# Swapping residues in an antibody Fv against RecO

The target was the bacterial DNA repair protein RecO: MKYQKLIGIIINRHVVKETDRFLTIYTLEEGKISVYARGVRSVKSKRGSQLDLFSHVRFELFEKNDRRTLTSVELIDGHHNSKTTLPNISRLFQIGELVDVLTAWHDPHPEVYDLLSAALANLSRFETPEYLYRFKKKLLDILGFGLPVIPSGIEGSQAIDDYIDTLVSRPLRAKINL

The starting antibody Fv, numbered sequentially along each chain, was: VH: EVQLQQSGPVLVKPGASVKISCKASGYSFTSSAMHWVRQSNGKSLEWIGRIVPRSGETSYKHNFKDKASLTVDKSSSTAYMELHSLTSEDSAVYYCARSPLGYWGQGTTLTVSS VL: QAVVTQESALTTSPGETVTLTCRSSTGAITDTNSPNWVQEKPDHLFTGLIAGTSIKMPGVPARFSGSLIGDKAALTITGAQTEDEAIYFCALRYRRHLVFGGGTKLTVL

Folding the sequences together gives this model.
């Protein structure tokens, strides 16, 4: 099969040539995949605005010579409500980085897709630190990485961030590469 | 705590089929793919395939495509591998492993003998 | 078809740092290969150590770390201990399927 339809959320992007990108998309069907998108940075591109970071999309791929190239896209939700404040933008980047770093490529976790989709859709309604903490806990549980024991007198959000740092063997950083 | 409990050892004749079970506990069974791997001659590991329990979608190594059939029973949190048309070359220890390969079953020894 | 190559054997001493490597016949290993490291101890006891390039599984001692070094995936044991004597397998992902290396037998003397 050379053509395939998938649904997913764009969690990272990488510039290629002047007008192209590799998109990192967390999909329901195949987990985290890399997709080549031609001409999406061109001012003439209709697709460019549909493929913004954290867009929820239905899309079609064509596979040739082990390269998967985007052939069509339908925007389901751009999550524009979650992109209106600096705190929410920061939380979006943290969520995207966590999913990207903690998941393997081509390893479907449908409950990660469900969690990511729900988190992005509801981020603007729940503007508290507790929301991101709950996201991290659920993500770790789904992936089988366990949950930390929270020491007395330590905030849960600090304890979970310290635990994640032990898992990745390096500090996490939100990266803004648009 | 994640546990994968496999069915016991099996001795069968060439040409038979066998079904090996892997019962999962300690996590949401539908949250992760289940891999099947065999170890022959006590050394090499060979990936057989994997199944996504939520959808039933499977992927196989090419040489196992007609040898193995992967299924799940979501209600009992159990994955199954059926092996077909067995020969003595299929004698090995067979493992289930939860993606991302952090948690492994105890293994099921399959002996195919005339 | 992809072939994954590991050192067949390595010897180290308690307290020393040792690095095991994993190479792909298809080219440089990247994060898209999601390298896994798995430990086999006697009586077929398999334990996952590293998920993806560097993600440690729960309960894995701090002395174990995963990385990419040059074109290879690497498992580093900083301050090896006698109980680390085992066989270590690398598994690389190629799209939807995995390929295991031949395993490295680590001896700690």
């Amino acid at each position: 099969m050379k053509y395939q339809k998938l649904i997913g959320i764009i969690i990272n992007r990488h510039v290629v040539k002047e007008t192209d990108r590799f998109l990192t998309i967390y999909t329901l069907e195949e987990g985290k995949i890399s997709v080549y998108a031609r001409g999406v940075r061109s001012v003439k591109s209709k697709r460019g605005s549909q493929l913004d970071l954290f867009s929820h999309v239905r899309f079609e791929l064509f596979e040739k010579n082990d390269r998967r190239t985007l052939t069509s896209v339908e925007l389901i939700d751009g999550h524009h409500n979650s992109k209106t404040t600096l705190p929410n933008i920061s939380r979006l980047f943290q969520i995207g980085e966590l999913v990207d770093v903690l998941t393997a490529w081509h390893d479907p976790h449908p409950e990660v897709y469900d969690l990511l989709s729900a988190a992005l859709a509801n981020l603007s309604r729940f503007e508290t630190p507790e929301y991101l903490y709950r996201f991290k806990k659920k993500l770790l549980d789904i992936l089988g990485f366990g949950l930390p024991v929270i020491p007395s007198g330590i905030e849960g959000s600090q304890a979970i961030d310290d635990y994640i740092d032990t898992l990745v063997s390096r500090p996490l950083r939100a990266k803004i590469n648009l | 705590e994640v546990q994968l409990q496999q069915s016991g050892p099996v001795l069968v004749k060439p040409g038979a089929s066998v079904k090996i079970s892997c019962k999962a506990s300690g996590y949401s069974f539908t949250s992760s793919a289940m891999h099947w791997v065999r170890q022959s001659n006590g050394k090499s590991l060979e990936w057989i395939g994997r199944i996504v329990p939520r959808s039933g979608e499977t992927s196989y190594k090419h040489n196992f495509k007609d040898k193995a059939s992967l299924t799940v029973d979501k209600s009992s949190s159990t994955a199954y591998m059926e092996l077909h048309s067995l020969t003595s070359e299929d004698s090995a220890v067979y493992y289930c492993a939860r993606s991302p390969l952090g948690y492994w079953g105890q293994g099921t020894t399959l002996t195919v003998s005339s | 078809q992809a072939v994954v190559t590991q050192e067949s054997a390595l010897t180290t001493s308690p307290g020393e740092t040792v690095t095991l490597t994993c190479r792909s016949s298809t080219g440089a290993i990247t994060d898209t290969n999601s390298p896994n490291w798995v430990q086999e101890k006697p009586d077929h006891l398999f334990t996952g150590l590293i998920a993806g390039t560097s993600i440690k599984m729960p309960g894995v001692p701090a002395r174990f770390s995963g990385s990419l070094i040059g074109d290879k995936a690497a498992l580093t044991i900083t301050g090896a201990q006698t109980e680390d004597e085992a066989i270590y397998f690398c598994a690389l992902r190629y799209r939807r399927h995995l390929v295991f290396g031949g395993g490295t037998k680590l001896t700690v003397l």

All structures and binding changes described here were predicted by computation, not measured.

## Candidate 1: light Pro58Ile

Light Pro58Ile ranked far worse than the starting design, which remained the baseline. The proline, in CDR-L2, had rested against RecO's Phe145. The candidate could not be placed reliably on the target, so its contacts were unknown. Proline's compact, rigid ring may have held a loop shape that isoleucine could not.

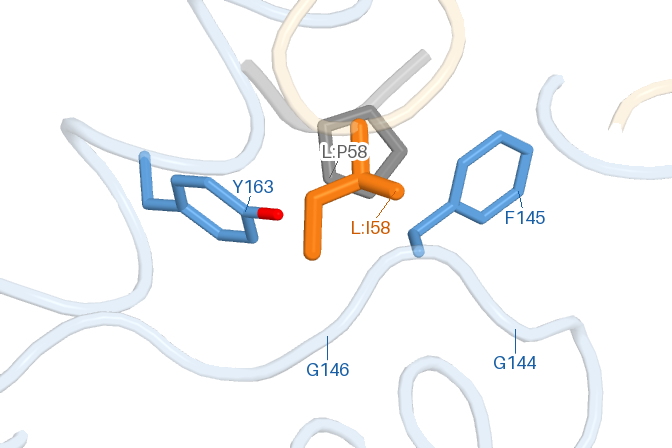
Light Pro58Ile is shown with the old side chain in gray, the new one in orange, and RecO residues, including Phe145 and Tyr163, in blue. These views use one predicted model apiece and draw its polar contacts as dashes; the text follows the consensus of the predictions, so the two can differ.

## Candidate 2: heavy Arg98Thr + light Arg95Ser

With heavy Arg98Thr + light Arg95Ser, predicted binding was greatly reduced. Heavy Arg98, in CDR-H3, had hydrogen-bonded to the backbone of RecO's Ile142. Light Arg95, in CDR-L3, had formed a salt bridge with the target's Glu63 and a hydrogen bond to its Asp66 backbone. Short side chains probably could not span those distances, but no dependable complex emerged, and neither swap could be blamed alone.

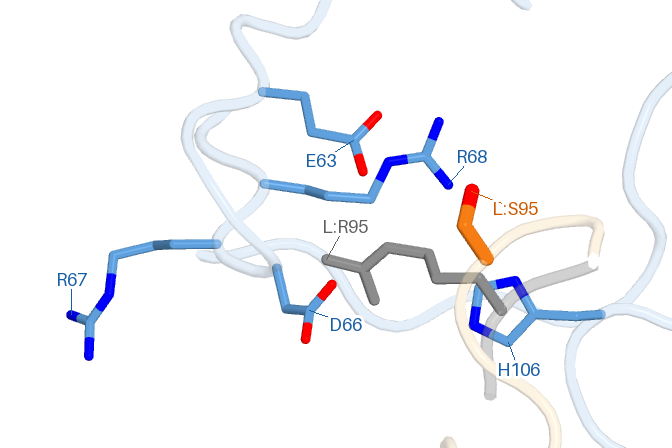
Light Arg95Ser is shown with RecO's Glu63, Asp66, Arg68 and His106.

## Candidate 3: light Ile55Leu

Light Ile55Leu was predicted to bind better and became the baseline. This CDR-L2 position kept its contacts with RecO's Leu102, Phe145 and Val168 and added Leu167. Leucine is the same size as isoleucine but branches farther from the backbone, which may have suited this hydrophobic patch. Elsewhere, heavy Ser31 and Arg98 gained hydrogen bonds to the target's backbone, while light Ser34 lost contact with its Ala104.

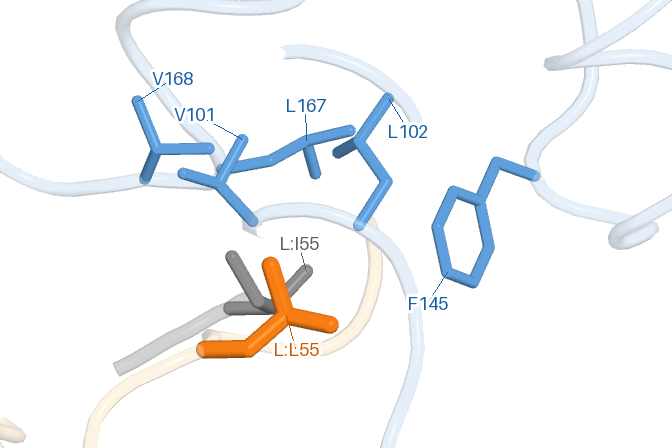
Light Ile55Leu is shown with RecO's Leu102, Phe145, Leu167 and Val168.

## Candidate 4: heavy Arg54Tyr

Heavy Arg54Tyr left predicted binding essentially unchanged and was not kept. The CDR-H2 arginine had touched RecO's Pro110 and formed a salt bridge with Asp114. Tyrosine stayed against Pro110 and traded the charge pair for contact with the target's Leu28, while light Leu55 lost its contact with RecO's Val168. The gain and losses apparently balanced.

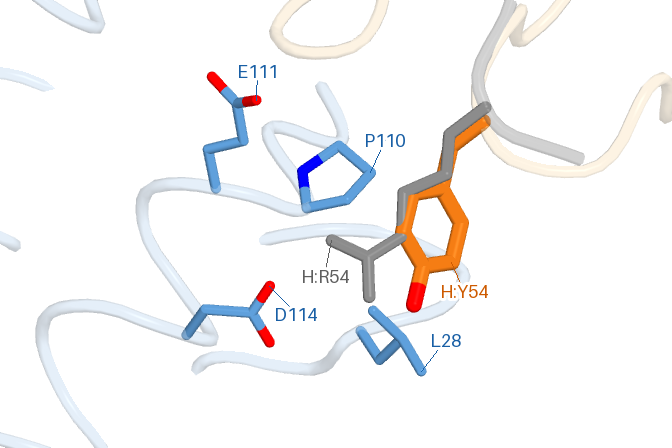
Heavy Arg54Tyr appears beside RecO's Leu28, Pro110 and Asp114.

## Candidate 5: light Ser54His

Light Ser54His ranked about the same, so the baseline stood. The CDR-L2 serine had only grazed RecO's Leu167 and Ser169. Histidine lay against Ser169 and hydrogen-bonded to it through the backbone, but light Leu55 again lost the target's Val168. Added contacts did not necessarily make a better interface.

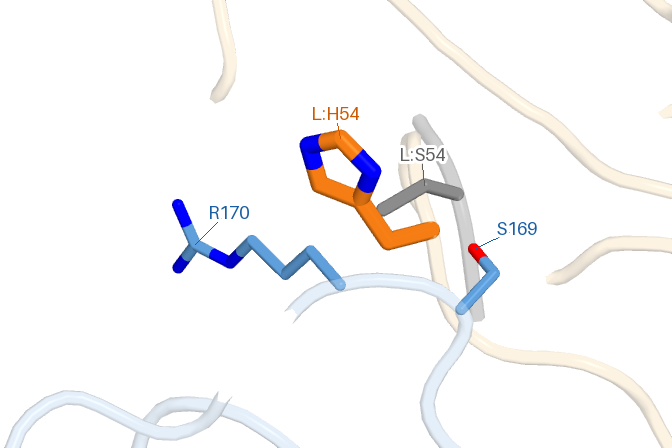
Light Ser54His is shown with RecO's Ser169 and Arg170.

## Candidate 6: heavy Thr30Lys + heavy Arg50Ile + heavy Arg98Thr

Together, heavy Thr30Lys + heavy Arg50Ile + heavy Arg98Thr were predicted to be highly damaging, and the binding arrangement became uncertain. In the baseline, heavy Thr30 had hydrogen-bonded to RecO's Glu111, heavy Arg50 had leaned on its Pro108, and heavy Arg98 had bonded to its backbone at Ile142 and Leu143. A second large drop involving heavy Arg98Thr cast suspicion on that swap without isolating it.

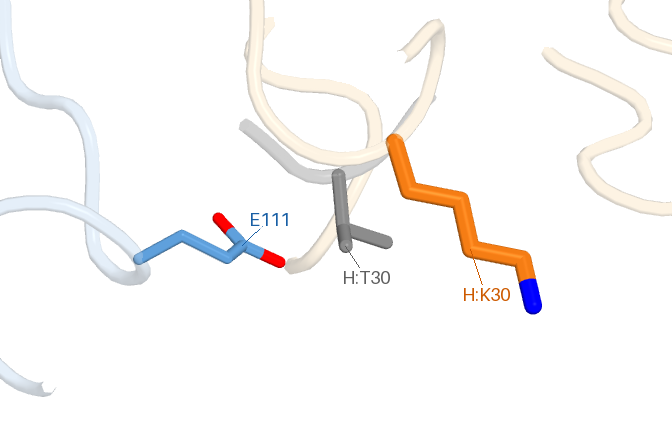
Heavy Thr30Lys appears beside RecO's Glu111.

## Candidate 7: heavy Pro100Met + light Ser34Phe

The candidate carrying heavy Pro100Met + light Ser34Phe was predicted to bind worse. In CDR-H3, methionine reached RecO's Phe145, whereas proline had only skimmed Ala104 and Asp107. In CDR-L1, phenylalanine met the target's Thr103 and Ala104 but gave up serine's hydrogen bond to the Trp105 backbone. Heavy Ser32 also lost its bond to RecO's His109. The new nonpolar contacts may not have repaid these polar losses, or the ring may have been too bulky.

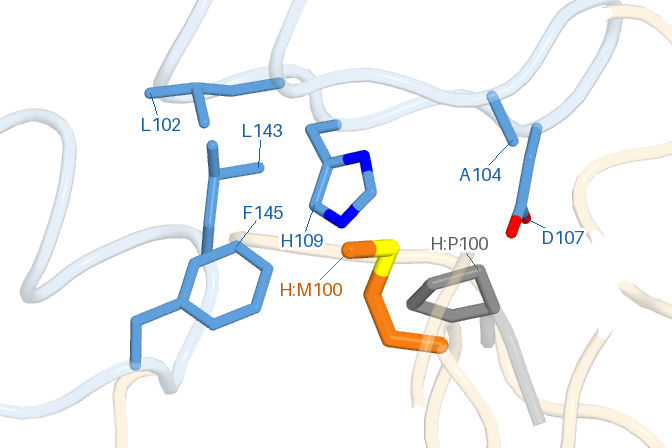
Heavy Pro100Met is shown with RecO's Ala104, Asp107, His109 and Phe145.

## Candidate 8: heavy Ser28Arg + heavy Ser32Ala + light Arg93Ser

With heavy Ser28Arg + heavy Ser32Ala + light Arg93Ser, predicted binding improved, and all three swaps entered the baseline. In CDR-H1, heavy Arg28 replaced a hydrogen bond to RecO's Glu111 with salt bridges to Glu111 and Asp141. Nearby, heavy Ser31 settled against the target's Ile142.

The other swaps removed interactions. Heavy Ala32 lacked serine's hydrogen bond to RecO's His109, and light Ser93, in CDR-L3, lacked arginine's bonds to the target's Trp105 and His106 backbone. The new charge pairing was a plausible source of the gain, though it was never tested alone.

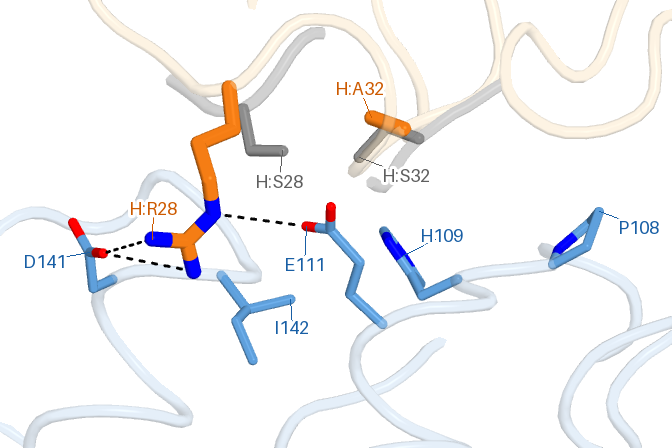
Heavy Ser28Arg + heavy Ser32Ala are shown with RecO's His109, Glu111, Asp141 and Ile142.

## Candidate 9: light Leu55Gly + light Pro58Ile + light Ser93Tyr

Light Leu55Gly + light Pro58Ile + light Ser93Tyr ranked far worse and gave no trustworthy complex. Glycine removed the side chain that had covered RecO's Leu102, Phe145, Leu167 and Val168, and light Pro58Ile had already been predicted to be damaging alone. Disruption at this hydrophobic patch was a likely cause. The effect of tyrosine, replacing a serine that had just brushed the target's His106, could not be separated.

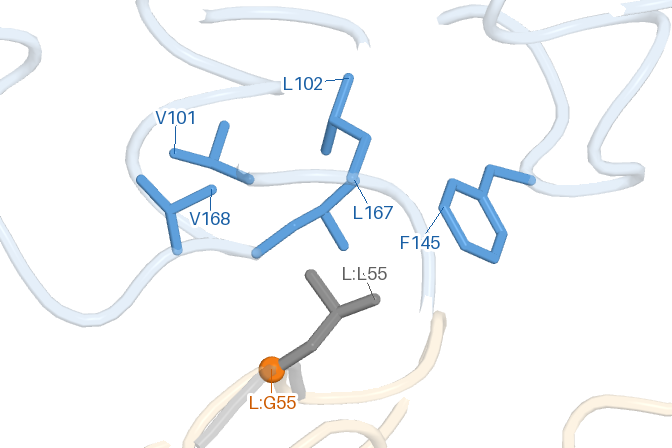
Light Leu55Gly is overlaid on the earlier design's pose, with RecO's Leu102, Phe145, Leu167 and Val168.

## Candidate 10: heavy Arg28Glu + heavy Arg50Ile + light Ser34Asp

Heavy Arg28Glu + heavy Arg50Ile + light Ser34Asp sharply reduced predicted binding. The first swap reversed a charge that had paired with RecO's Glu111 and Asp141, inviting repulsion. The second removed a CDR-H2 arginine that had touched the target's Pro108 and bonded to its His106 backbone. The third put a charge near RecO's Ala104 and Trp105. Without a reliable placement, these explanations remained conjecture.

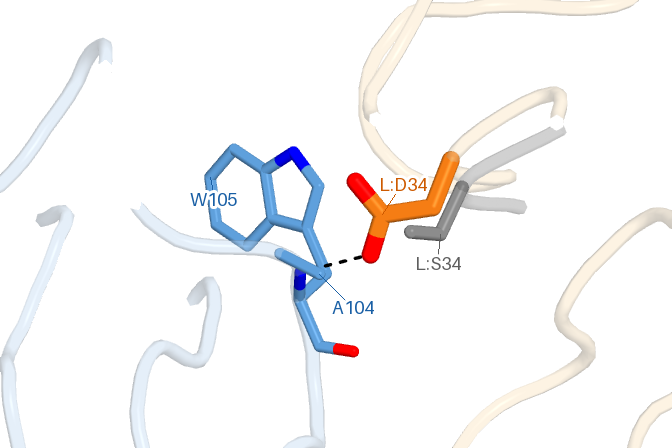
Light Ser34Asp appears beside RecO's Ala104 and Trp105.

## Candidate 11: heavy Arg50Lys + heavy Tyr103His + light Pro58Asp

The combination heavy Arg50Lys + heavy Tyr103His + light Pro58Asp was predicted to bind far worse, with its contacts unresolved. Light Pro58 had lain against RecO's Phe145 and Leu167, unfavorable neighbors for a charged aspartate. Lysine kept the charge of heavy Arg50 but not its flat hydrogen-bonding group, while heavy Tyr103 had scarcely reached the target's Gly144. Losing the proline fitted the earlier pattern, although any of the swaps could have contributed.

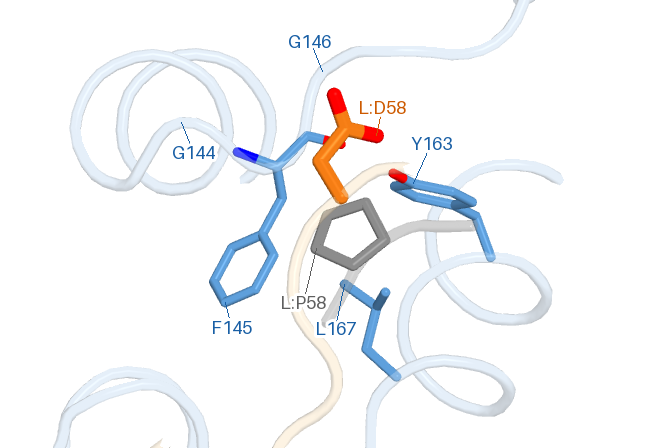
Light Pro58Asp is shown with RecO's Phe145, Tyr163 and Leu167.

## Candidate 12: heavy Ser55Arg + heavy Pro100Lys + light Arg95Thr

Heavy Ser55Arg + heavy Pro100Lys + light Arg95Thr was predicted to be advantageous and became the baseline. Where proline had made little contact, heavy Lys100 ran along RecO's Thr103, Ala104 and Phe145, formed a salt bridge with Asp107 and hydrogen-bonded to His109. Unlike the earlier methionine, lysine offered a charged tip as well as a nonpolar stem. Heavy Arg55, in CDR-H2, only grazed the target's Leu28.

Light Thr95 hydrogen-bonded to RecO's Asp66 and removed a positive charge from beside its Arg68, while light Arg96 took over the salt bridge to its Glu63. Heavy Ser99 gained a bond to the target's His109, heavy Arg98 switched a bond from its Leu143 backbone to Gly144, and heavy Arg50 lost the bond to its His106. The lysine looked influential, but credit belonged to the set.

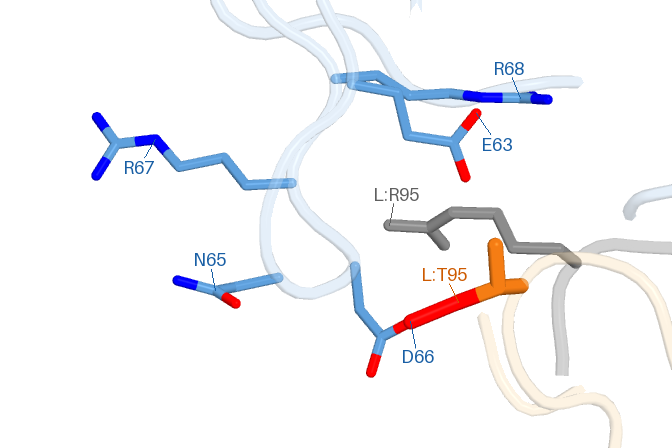
Light Arg95Thr is shown with RecO's Glu63, Asp66 and Arg68.

## Candidate 13: light Ser34Gly

Light Ser34Gly was predicted to be tolerated, ranking level with the baseline, and was not adopted. Glycine gave up most of serine's contact with RecO's Trp105, while heavy Arg50 regained its bond to the target's His106 backbone. The serine side chain therefore seemed dispensable in this setting.

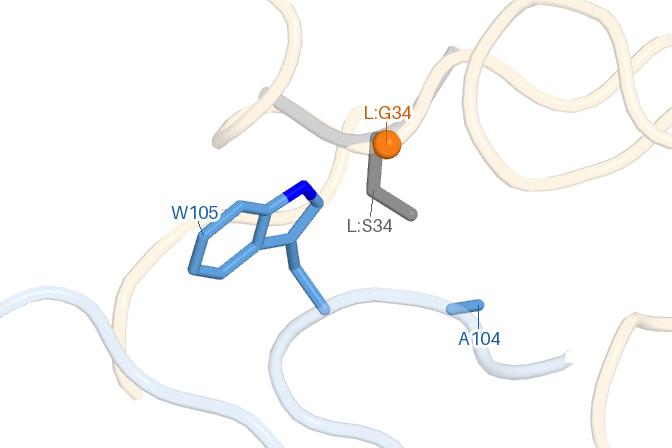
Light Ser34Gly appears beside RecO's Ala104 and Trp105.

## Candidate 14: heavy Ser31Tyr + light Asp31Ala

Heavy Ser31Tyr + light Asp31Ala ranked better, and both swaps were carried forward. Heavy Tyr31 kept the bond from its backbone to RecO's His109. It lost serine's bond to the target's Ile142 backbone, but lay across Glu111, Asp141 and Ile142 and hydrogen-bonded to Lys138. In CDR-L1, light Ala31 bonded through its backbone to RecO's Trp105, which aspartate had hardly touched.

These gains apparently outweighed the loss of the salt bridge from heavy Arg28 to RecO's Asp141, and of contacts from heavy Lys100 to its Ala104 and light Pro58 to its Leu167. Neither swap was tested alone.

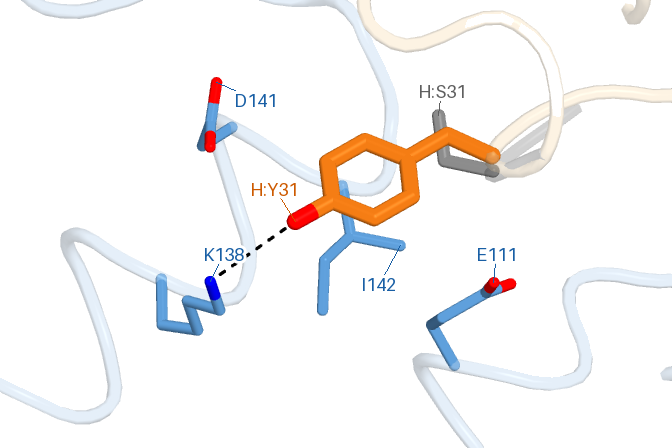
Heavy Ser31Tyr is shown with RecO's Glu111, Lys138, Asp141 and Ile142.

## Candidate 15: heavy Thr30Gln

After heavy Thr30Gln, predicted binding was about unchanged, and threonine stayed. The longer glutamine lost the hydrogen bond to RecO's Glu111 and made only glancing contact. That bond probably contributed little, perhaps because other antibody residues also engaged the glutamate.

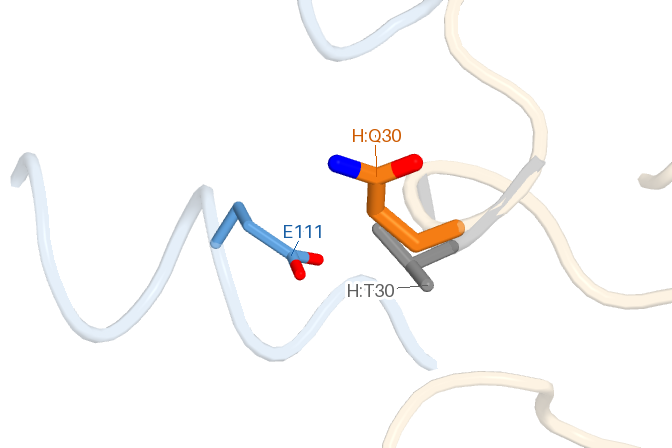
Heavy Thr30Gln appears beside RecO's Glu111.

## Candidate 16: heavy Tyr31Gly + light Ser34Tyr

Heavy Tyr31Gly + light Ser34Tyr was predicted to bind far worse. Glycine lost the ring's packing and the hydrogen bonds to RecO's His109 and Lys138. Light Tyr34 contacted the target's Leu102, Thr103 and Ala104 but, like phenylalanine before it, lost the bond to the Trp105 backbone.

Heavy Thr30 and Arg98 also lost hydrogen bonds. The salt bridge from heavy Lys100 to RecO's Asp107 gave way to hydrogen bonds from heavy His35 and the lysine's backbone, suggesting a broader shift in the interface.

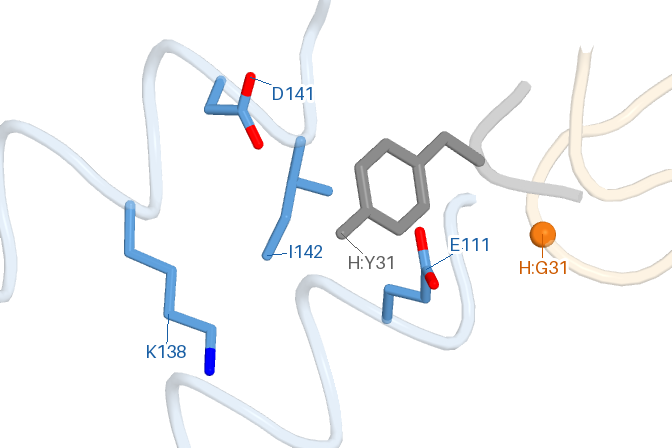
Heavy Tyr31Gly is shown with RecO's Glu111, Lys138, Asp141 and Ile142.

## The resulting design and what RecO favored

Candidate 14 was the best overall and ranked far better than the start. It carried heavy Ser28Arg + Ser31Tyr + Ser32Ala + Ser55Arg + Pro100Lys and light Asp31Ala + Ile55Leu + Arg93Ser + Arg95Thr, and its interface was modelled with confidence.

Its sequence was: VH: EVQLQQSGPVLVKPGASVKISCKASGYRFTYAAMHWVRQSNGKSLEWIGRIVPRRGETSYKHNFKDKASLTVDKSSSTAYMELHSLTSEDSAVYYCARSKLGYWGQGTTLTVSS VL: QAVVTQESALTTSPGETVTLTCRSSTGAITATNSPNWVQEKPDHLFTGLIAGTSLKMPGVPARFSGSLIGDKAALTITGAQTEDEAIYFCALSYTRHLVFGGGTKLTVL

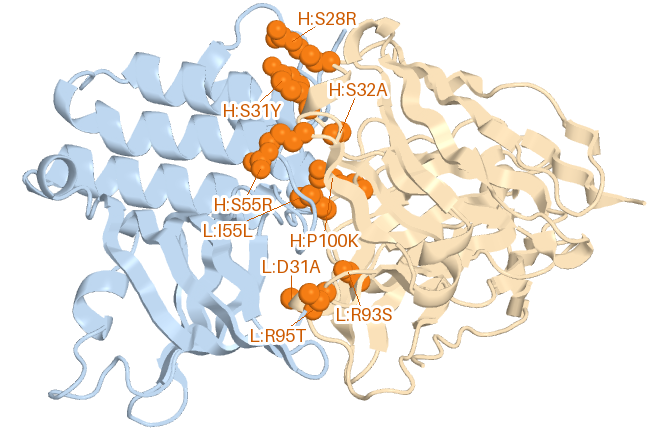
The whole complex is shown with RecO in pale blue, the antibody in pale orange, and side chains that differ from the start as orange spheres.

At RecO's hydrophobic patch around Phe145, the predictions favored leucine at light 55 and proline at light 58, the preferences best supported by single swaps. Evidence from combinations favored a large, hydrogen-bonding aromatic at heavy 31, facing the target's Lys138 and Ile142, and a long, positive side chain at heavy 100, facing its Asp107. It also supported keeping heavy Arg50 and Arg98 to reach the target's backbone, with small, uncharged residues at light 31 and 95 near its Trp105 and Asp66.

Heavy 30, heavy 54 and light 54 each tolerated an alternative. The value of heavy Arg28 stayed uncertain, since in the final model it had no salt bridge and sat near RecO's positively charged Lys138. The predictions argued most clearly against replacing light Pro58. More tentatively, they disfavored glycine at light 55 or heavy 31, an acidic residue at heavy 28, and bulky or acidic residues at light 34, where small, neutral serine and glycine both served.